Client: My target is a bacterial acetyltransferase: MKLLTKNEKITIDRFENMETAEREIGIDRIVDFLHTHLEEYGDDRKAIWRSIEYAFSNEAGKGGFVLIARHGERILGASVVNDTGMKEYIPEHILVYIAVDREARGIGIGKKLIKQIKRTCNGDIALHVEENNPARFLYKKMGFKTKYAEMRFAQD

My starting design is a 76-residue minibinder: MTKEEFIEKAKKFYEDDMGSSQVLAALDVFDDMTLEEILELLQELLKLMIEKGEPEEMIEGAKKLIAEIEELIANQ

Predicted structure:
């Protein structure tokens, strides 16, 4: 097993529409990548697809973007950000998904993605993370802080 | 052993056998963390290993890392 070094050329591409993302990467590739690497902390492919569809919507109050970290044709990481259509009382953006290829260790892809998300977003960014998810340590060091406990009522 | 040497040892342990996207995300910020923050993370990783039923050899290795960093913290 071989890791990329810190000096390998890594690009982070931003996509804001379905056509460009399909042409340059492939939507199914992005969905498959997120599904594979989020493991037990992810959602089924349908939910992932809907988050990307939302990110690429032109409807008022919707939108967002997808980031792809890659080395050549190899996807090393992916992230989906959705716009909330709100501000002040609810953050303007939600970081819905972020995943790193488990073979891309030691080169800081997660940090690079978060830095780019912060750079790209206009306003506050929220996320949900399970208490047992190790990724919360990345978010904390990148400046995310707990504000509220999330509670859900499940509709049968 | 230095903090930097411990960090490299711990990263290698988890990258080789436990490298999920979420674990790797946490390892990306090891260099930015205090020893106390690293201890907290290692304790959470041990808890996950036990919940997932990882092999006893792996669980014992994780416990050894925790003991080592506890000693480093005590000697600060």
């Amino acid at each position: 097993m071989k890791l990329l070094t810190k000096n390998e050329k890594i690009t982070i591409d931003r996509f804001e529409n379905m056509e460009t993302a399909e042409r340059e990467i492939g939507i199914d590739r992005i969905v498959d990548f997120l599904h594979t690497h989020l493991e037990e902390y992810g959602d089924d492919r349908k939910a992932i697809w809907r988050s990307i569809e939302y990110a690429f919507s032109n409807e008022a109050g919707k939108g967002g973007f997808v980031l792809i970290a890659r080395h050549g044709e190899r996807i090393l990481g992916a992230s989906v950000v959705n716009d909330t259509g709100m501000k002040e009382y609810i953050p303007e953006h939600i970081l819905v998904y972020i995943a790193v290829d488990r073979e891309a260790r030691g080169i800081g892809i997660g940090k690079k993605l978060i830095k780019q998300i912060k750079r790209t977003c206009n306003g506050d960014i929220a996320l949900h993370v399970e208490e047992n998810n190790p990724a919360r340590f990345l978010y904390k060091k990148m400046g995310f802080k707990t504000k509220y406990a999330e509670m859900r009522f499940a509709q049968d | 052993m230095t903090k930097e040497e411990f960090i490299e040892k711990a990263k290698k342990f988890y990258e080789d056998d436990m490298g999920s996207s979420q674990v790797l995300a946490a390892l990306d910020v090891f260099d930015d963390m205090t020893l106390e923050e690293i201890l907290e993370l290692l304790q959470e990783l041990l808890k996950l290993m036990i919940e997932k039923g990882e092999p006893e050899e792996m669980i014992e290795g994780a416990k050894k890392l925790i003991a080592e960093i506890e000693e480093l913290i005590a000697n600060q």

How does it sit on the target?

Consultant: The structures and outcomes here are all computed, so each verdict reflects a scored prediction and no laboratory measurement. The binder mainly uses its second and third helices. On helix 2, Ser21 and Gln22 hydrogen-bond to the target's backbone, Ala25 and Val29 touch target Leu138, and Asp28 lies by target Gly108 and Gly110. Helix 3 covers target Pro134 and Phe137 with leucines, flanked by salt bridges.

Client: What does Gln22→Glu + Ala67→Lys do?

Consultant: This variant scores below the start, which remains the working design. Binder Gln22 hydrogen-bonds to the backbone of target His37 and Leu38 and rests against Tyr41, Asn133, Pro134 and Ala135. Binder Ala67, on helix 4, makes no lasting contact. Glutamate may fit poorly because it is charged and cannot donate hydrogen bonds as the amide does, but the variant cannot be placed reliably, and neither substitution is isolated.

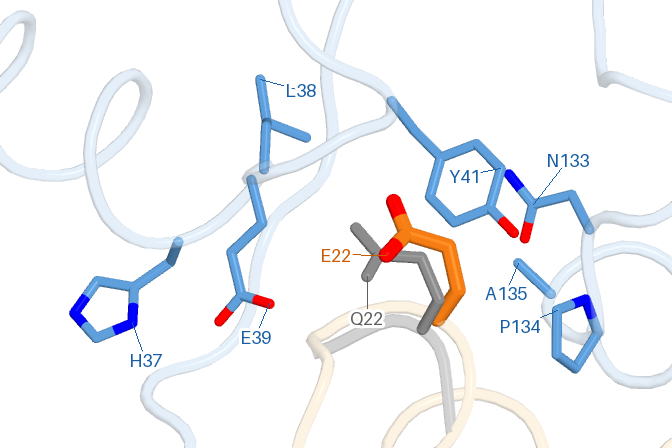
Gln22→Glu near target His37, Leu38 and Tyr41, with the old side chain gray, the new one orange and target residues blue. Only one of the repeated predictions is pictured each time, with dashes for its possible hydrogen bonds; a bond that most other predictions lack is treated as absent in the text.

Client: And Gln22→Val alone?

Consultant: Computed binding goes down, and the binder's position becomes uncertain. Valine is short, branched and nonpolar, so it cannot reproduce glutamine's hydrogen bonds to the target backbone. I infer that this site favors a neutral amide with some reach.

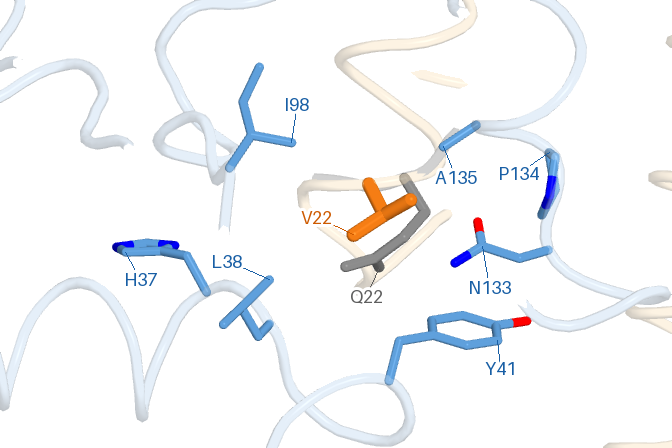
Gln22→Val beside target His37, Leu38, Tyr41 and Pro134.

Client: How does the binder's Glu40→Tyr compare?

Consultant: It scores about level and is not kept. On helix 3, the glutamate leans on target Phe137 and forms a salt bridge with Lys140. Tyrosine retains only the Phe137 contact, suggesting that the charge pair is dispensable or that the ring compensates for it.

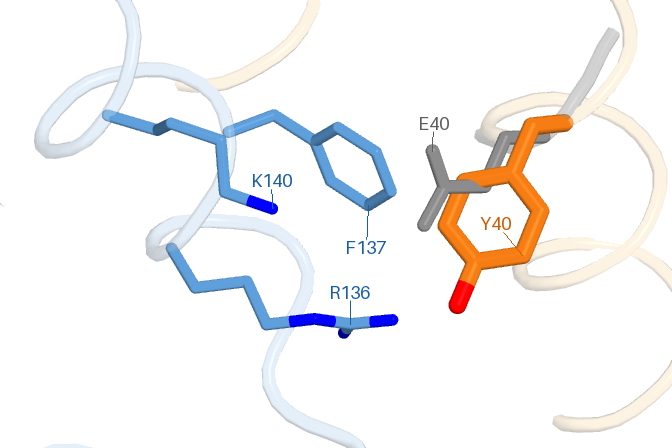
Glu40→Tyr with target Arg136, Phe137 and Lys140.

Client: What about Leu24→Tyr + Met33→Gln?

Consultant: The pair is predicted to be damaging. In the working design, Leu24 lies against target Arg102 and Arg105, while the binder's loop residue Met33 touches target Phe137 and Lys141. A bulkier ring or a more polar amide could disturb that packing, but there is no dependable structure of the variant to show which matters.

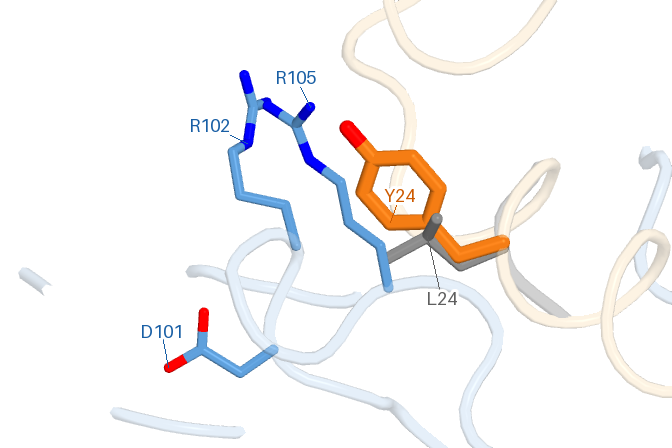
Leu24→Tyr next to target Asp101, Arg102 and Arg105.

Client: How does Ser21→Gln + Glu44→Thr fare?

Consultant: Computed binding is essentially unchanged, so neither is adopted. Like serine, Gln21 touches target His37 and Val100 and bonds to the Val100 backbone. On helix 3, Thr44 replaces the salt bridge to target Arg136 with a hydrogen bond and also touches Asn132. Meanwhile, binder Gln22 loses its bond to target His37, and binder Asp28 loses its hold on target Gly108 and Gly110. Gains and losses may cancel.

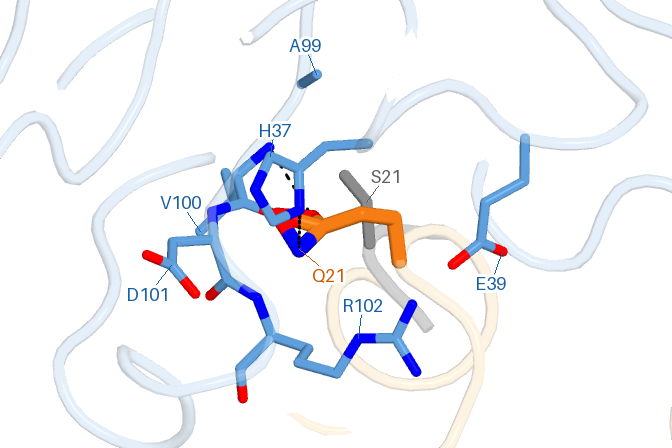
Ser21→Gln near target His37, Ala99 and Val100.

Client: And Leu24→Asp + Asp32→Gln?

Consultant: These are predicted to be tolerated, with no gain to carry forward. Asp24 forms a salt bridge with target Arg102 and still touches Arg105. Binder Gln32, on helix 2, gives up the salt bridge to target Lys111 but keeps its own backbone bonded to Lys141. Binder Ser21 also stops packing against target His37 and Val100. One charge pair may be making up for the other.

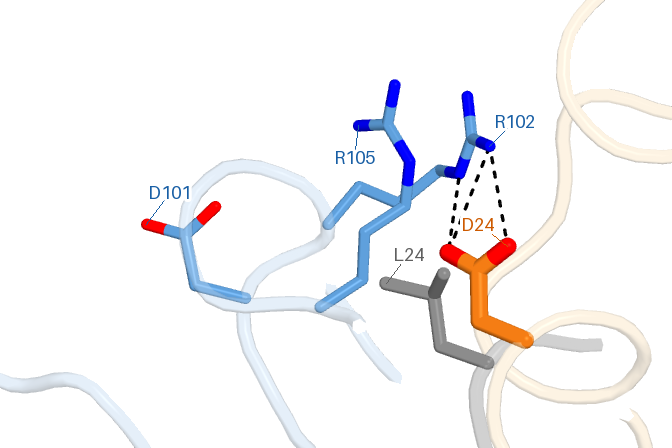
Leu24→Asp alongside target Asp101, Arg102 and Arg105.

Client: What happens with Lys52→Leu?

Consultant: The predicted effect is negative. Binder Lys52, on helix 3, pairs with the target's Glu40, and leucine has no charge to offer that carboxylate. The lost salt bridge is a plausible cause, though the variant yields no trustworthy arrangement to inspect.

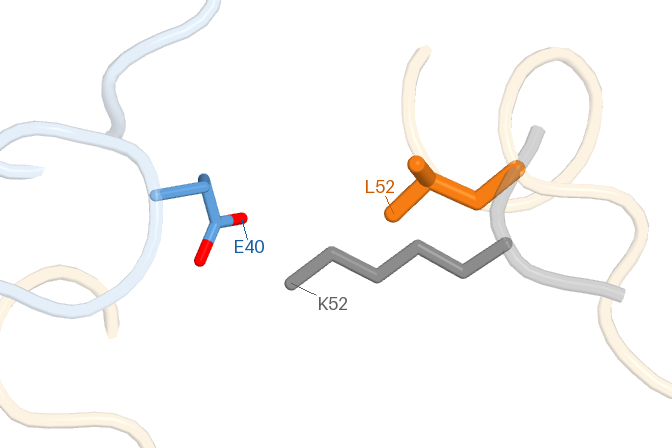
Lys52→Leu with the target's Glu40.

Client: What about Glu44→Leu?

Consultant: Computed binding goes up sharply, and this becomes the working design. The salt bridge to target Arg136 gives way to packing against Asn132 and Pro134, although binder Asp28 loses its bond to target Gly110. Leucine probably extends the nonpolar cover that binder Leu45 and Leu48 give the proline ring. Threonine, in the earlier pair, reaches Asn132 but not Pro134, which fits that reading.

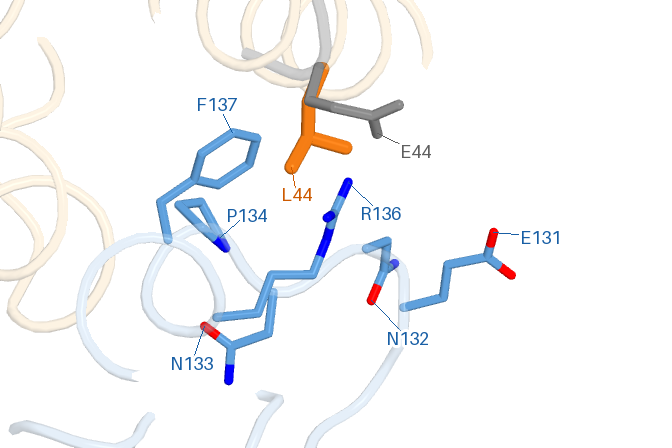
Glu44→Leu beside target Asn132, Pro134 and Arg136.

Client: On that background, what does Asp32→Ala do?

Consultant: It scores about the same, so Asp32 stays. The salt bridge to target Lys111 disappears, while the hydrogen bond to target Lys141 survives because it uses the binder's backbone. As with glutamine here, the charge appears to matter little.

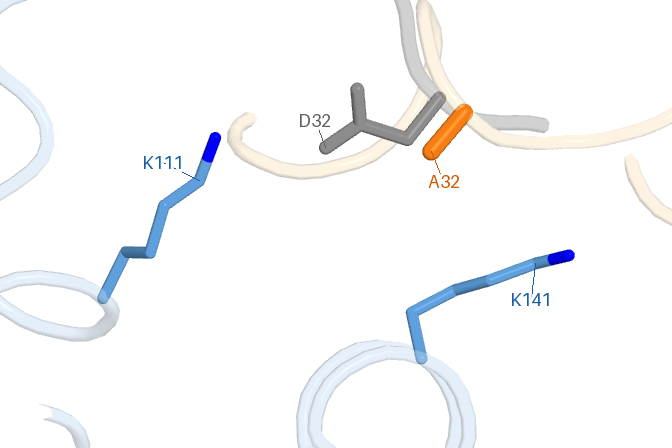
Asp32→Ala with target Lys111 and Lys141.

Client: And Asp28→Glu?

Consultant: This variant is superior by the score and is carried forward. Aspartate only touches target Gly108 in the working design. Glutamate, longer by a methylene, also packs against Gly110 and hydrogen-bonds to the backbone of Ile109, Gly110 and Lys111. These residues begin a target helix, where free backbone NH groups suit a negative charge, so the extra reach likely explains the gain.

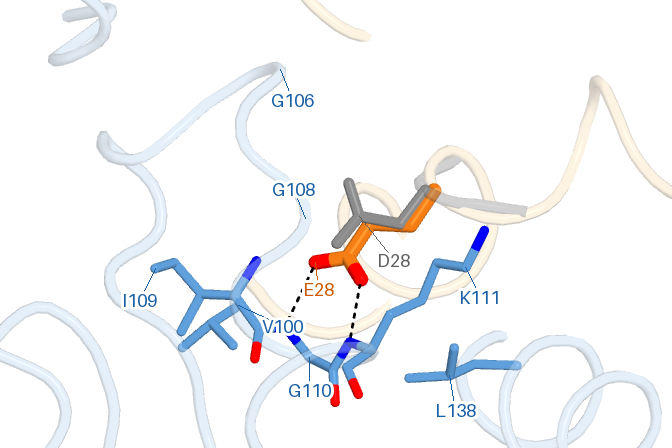
Asp28→Glu near target Gly108, Ile109, Gly110 and Lys111.

Client: How does Ala25→Leu compare?

Consultant: It is predicted to be advantageous and joins the working design. Alanine touches target Ala135 and Leu138, and leucine also reaches Val100, apparently filling a hydrophobic space. Nearby, binder Ser21 gains contact with target Ala99. Binder Gln22 now bonds to target Asn133 and the Ile98 backbone, releasing His37 and Pro134, so part of the benefit may be indirect.

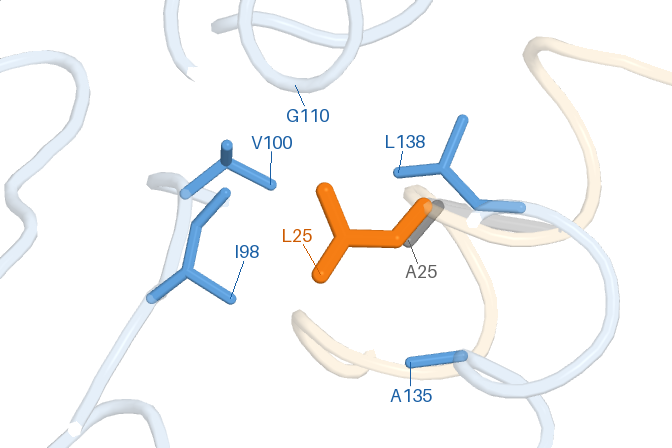
Ala25→Leu among target Val100, Ala135 and Leu138.

Client: What comes of Val29→Ala + Met49→Ala?

Consultant: The pair scores above the working design, and both are kept. Ala29 retains valine's contacts with target Leu138 and Lys141, while binder position 49, on helix 3, has no persistent target contact either way. Binder Asp16 gains a salt bridge to target Arg105 and binder Gln22 regains target Pro134, though binder Glu40 loses a bridge to target Arg136. Smaller side chains may let the helices settle differently, but neither substitution can take sole credit.

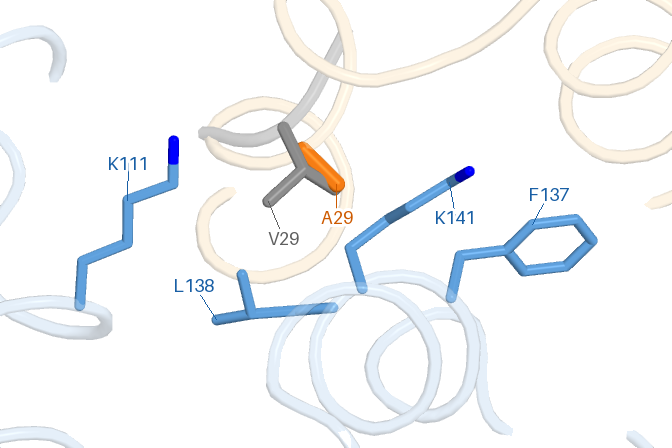
Val29→Ala next to target Phe137, Leu138 and Lys141.

Client: What about Asp16→Tyr + Glu28→His?

Consultant: Computed binding goes down steeply. On helix 1, Tyr16 merely rests against target Arg105 where aspartate forms a salt bridge. His28 still bonds to the backbone of target Gly110, but loses glutamate's bonds to the Ile109 and Lys111 backbone. Binder Leu24 also leaves target Arg105. Each substitution removes a negative charge from a site that suits one, so either or both could be responsible.

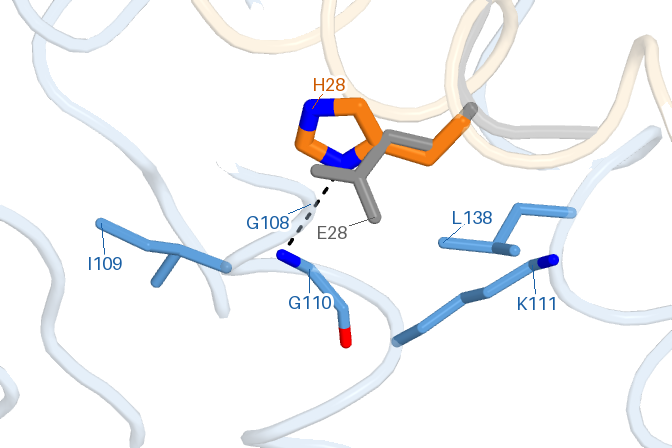
Glu28→His beside target Gly108, Ile109, Gly110 and Lys111.

Client: And Leu25→Val?

Consultant: Valine is inferior by the score, so leucine stays. Both touch target Val100, Ala135 and Leu138, and the contacts alone do not explain the drop. The shorter, beta-branched valine may fill the space less well or be less comfortable in a helix.

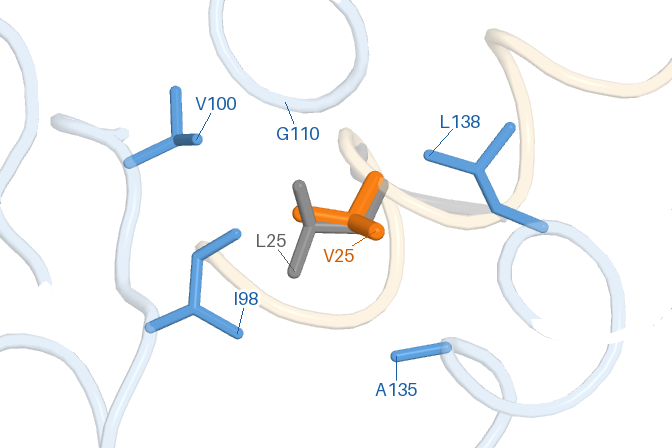
Leu25→Val with target Val100, Ala135 and Leu138.

Client: How does Gly19→Asn + Leu25→Ala fare?

Consultant: It scores below the working design. In a binder loop, Asn19 bonds to the backbone of target Arg102, which glycine only grazes. Ala25, however, keeps just target Ala135, losing Val100 and Leu138, and binder Gln22 switches from target Ile98 and Asn133 back to His37. This largely reverses the changes seen with Ala25→Leu, making position 25 the likelier cause, though Asn19 is not assessed alone.

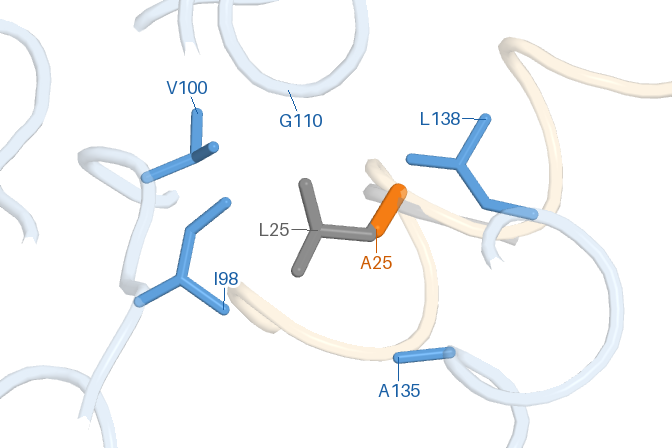
Leu25→Ala near target Ile98, Val100, Ala135 and Leu138.

Client: What does Lys64→Glu do?

Consultant: The predicted effect is neutral, and it is not adopted. Neither side chain engages the target steadily from this spot on helix 4, which probably explains the indifference to charge. A salt bridge between binder Glu40 and target Arg136 reappears without evident benefit.

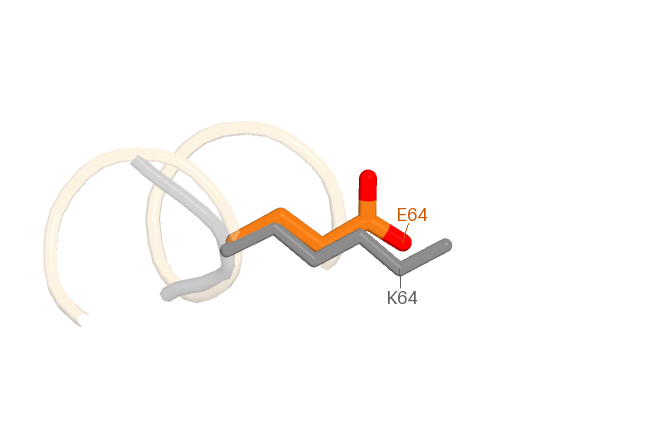
Lys64→Glu, with no target residue near enough to draw.

Client: And Leu48→Ile?

Consultant: Computed binding holds steady, and Leu48 stays. Isoleucine keeps the contact with target Pro134 but loses Asn132, and binder Asp16 loses its salt bridge to target Arg105. Covering the proline may be this position's main contribution.

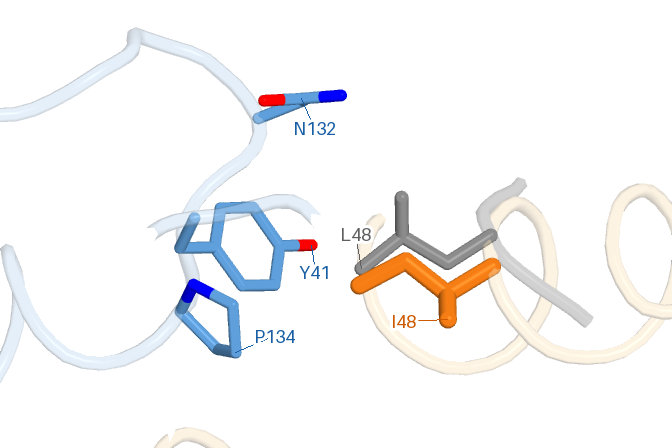
Leu48→Ile beside target Tyr41, Asn132 and Pro134.

Client: Which design ranks highest overall?

Consultant: The one carrying Ala25→Leu + Asp28→Glu + Val29→Ala + Glu44→Leu + Met49→Ala. It scores far above the start, and its interface is predicted with confidence. Its sequence is: MTKEEFIEKAKKFYEDDMGSSQVLLALEAFDDMTLEEILELLQLLLKLAIEKGEPEEMIEGAKKLIAEIEELIANQ

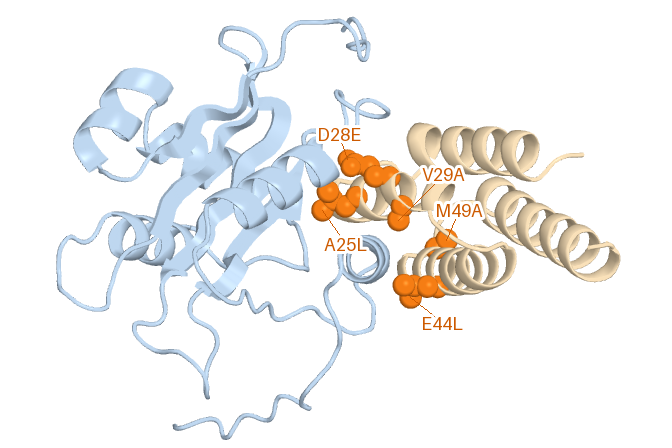
The whole final complex, with the target pale blue, the binder pale orange and side chains that differ from the start as orange spheres.

Client: So what does this target want from a binder?

Consultant: The predictions favor hydrophobic packing combined with hydrogen bonds to the target's backbone. For packing, they favor leucine at binder position 25, against target Val100, Ala135 and Leu138, and leucine at 44, joining binder Leu45 and Leu48 over target Pro134. For hydrogen bonds, they favor glutamine at 22 and glutamate at 28, which reaches the start of the target helix at Ile109. Alanines at binder positions 29 and 49 are favored as a pair.

The salt bridges from binder positions 32 and 40 look negotiable, whereas Lys52 is worth keeping, judging by the starting design. The predictions argue against valine at 22, smaller side chains at 25 and leucine at 52. They also disfavor Gln22→Glu + Ala67→Lys, Leu24→Tyr + Met33→Gln and, most strongly, Asp16→Tyr + Glu28→His.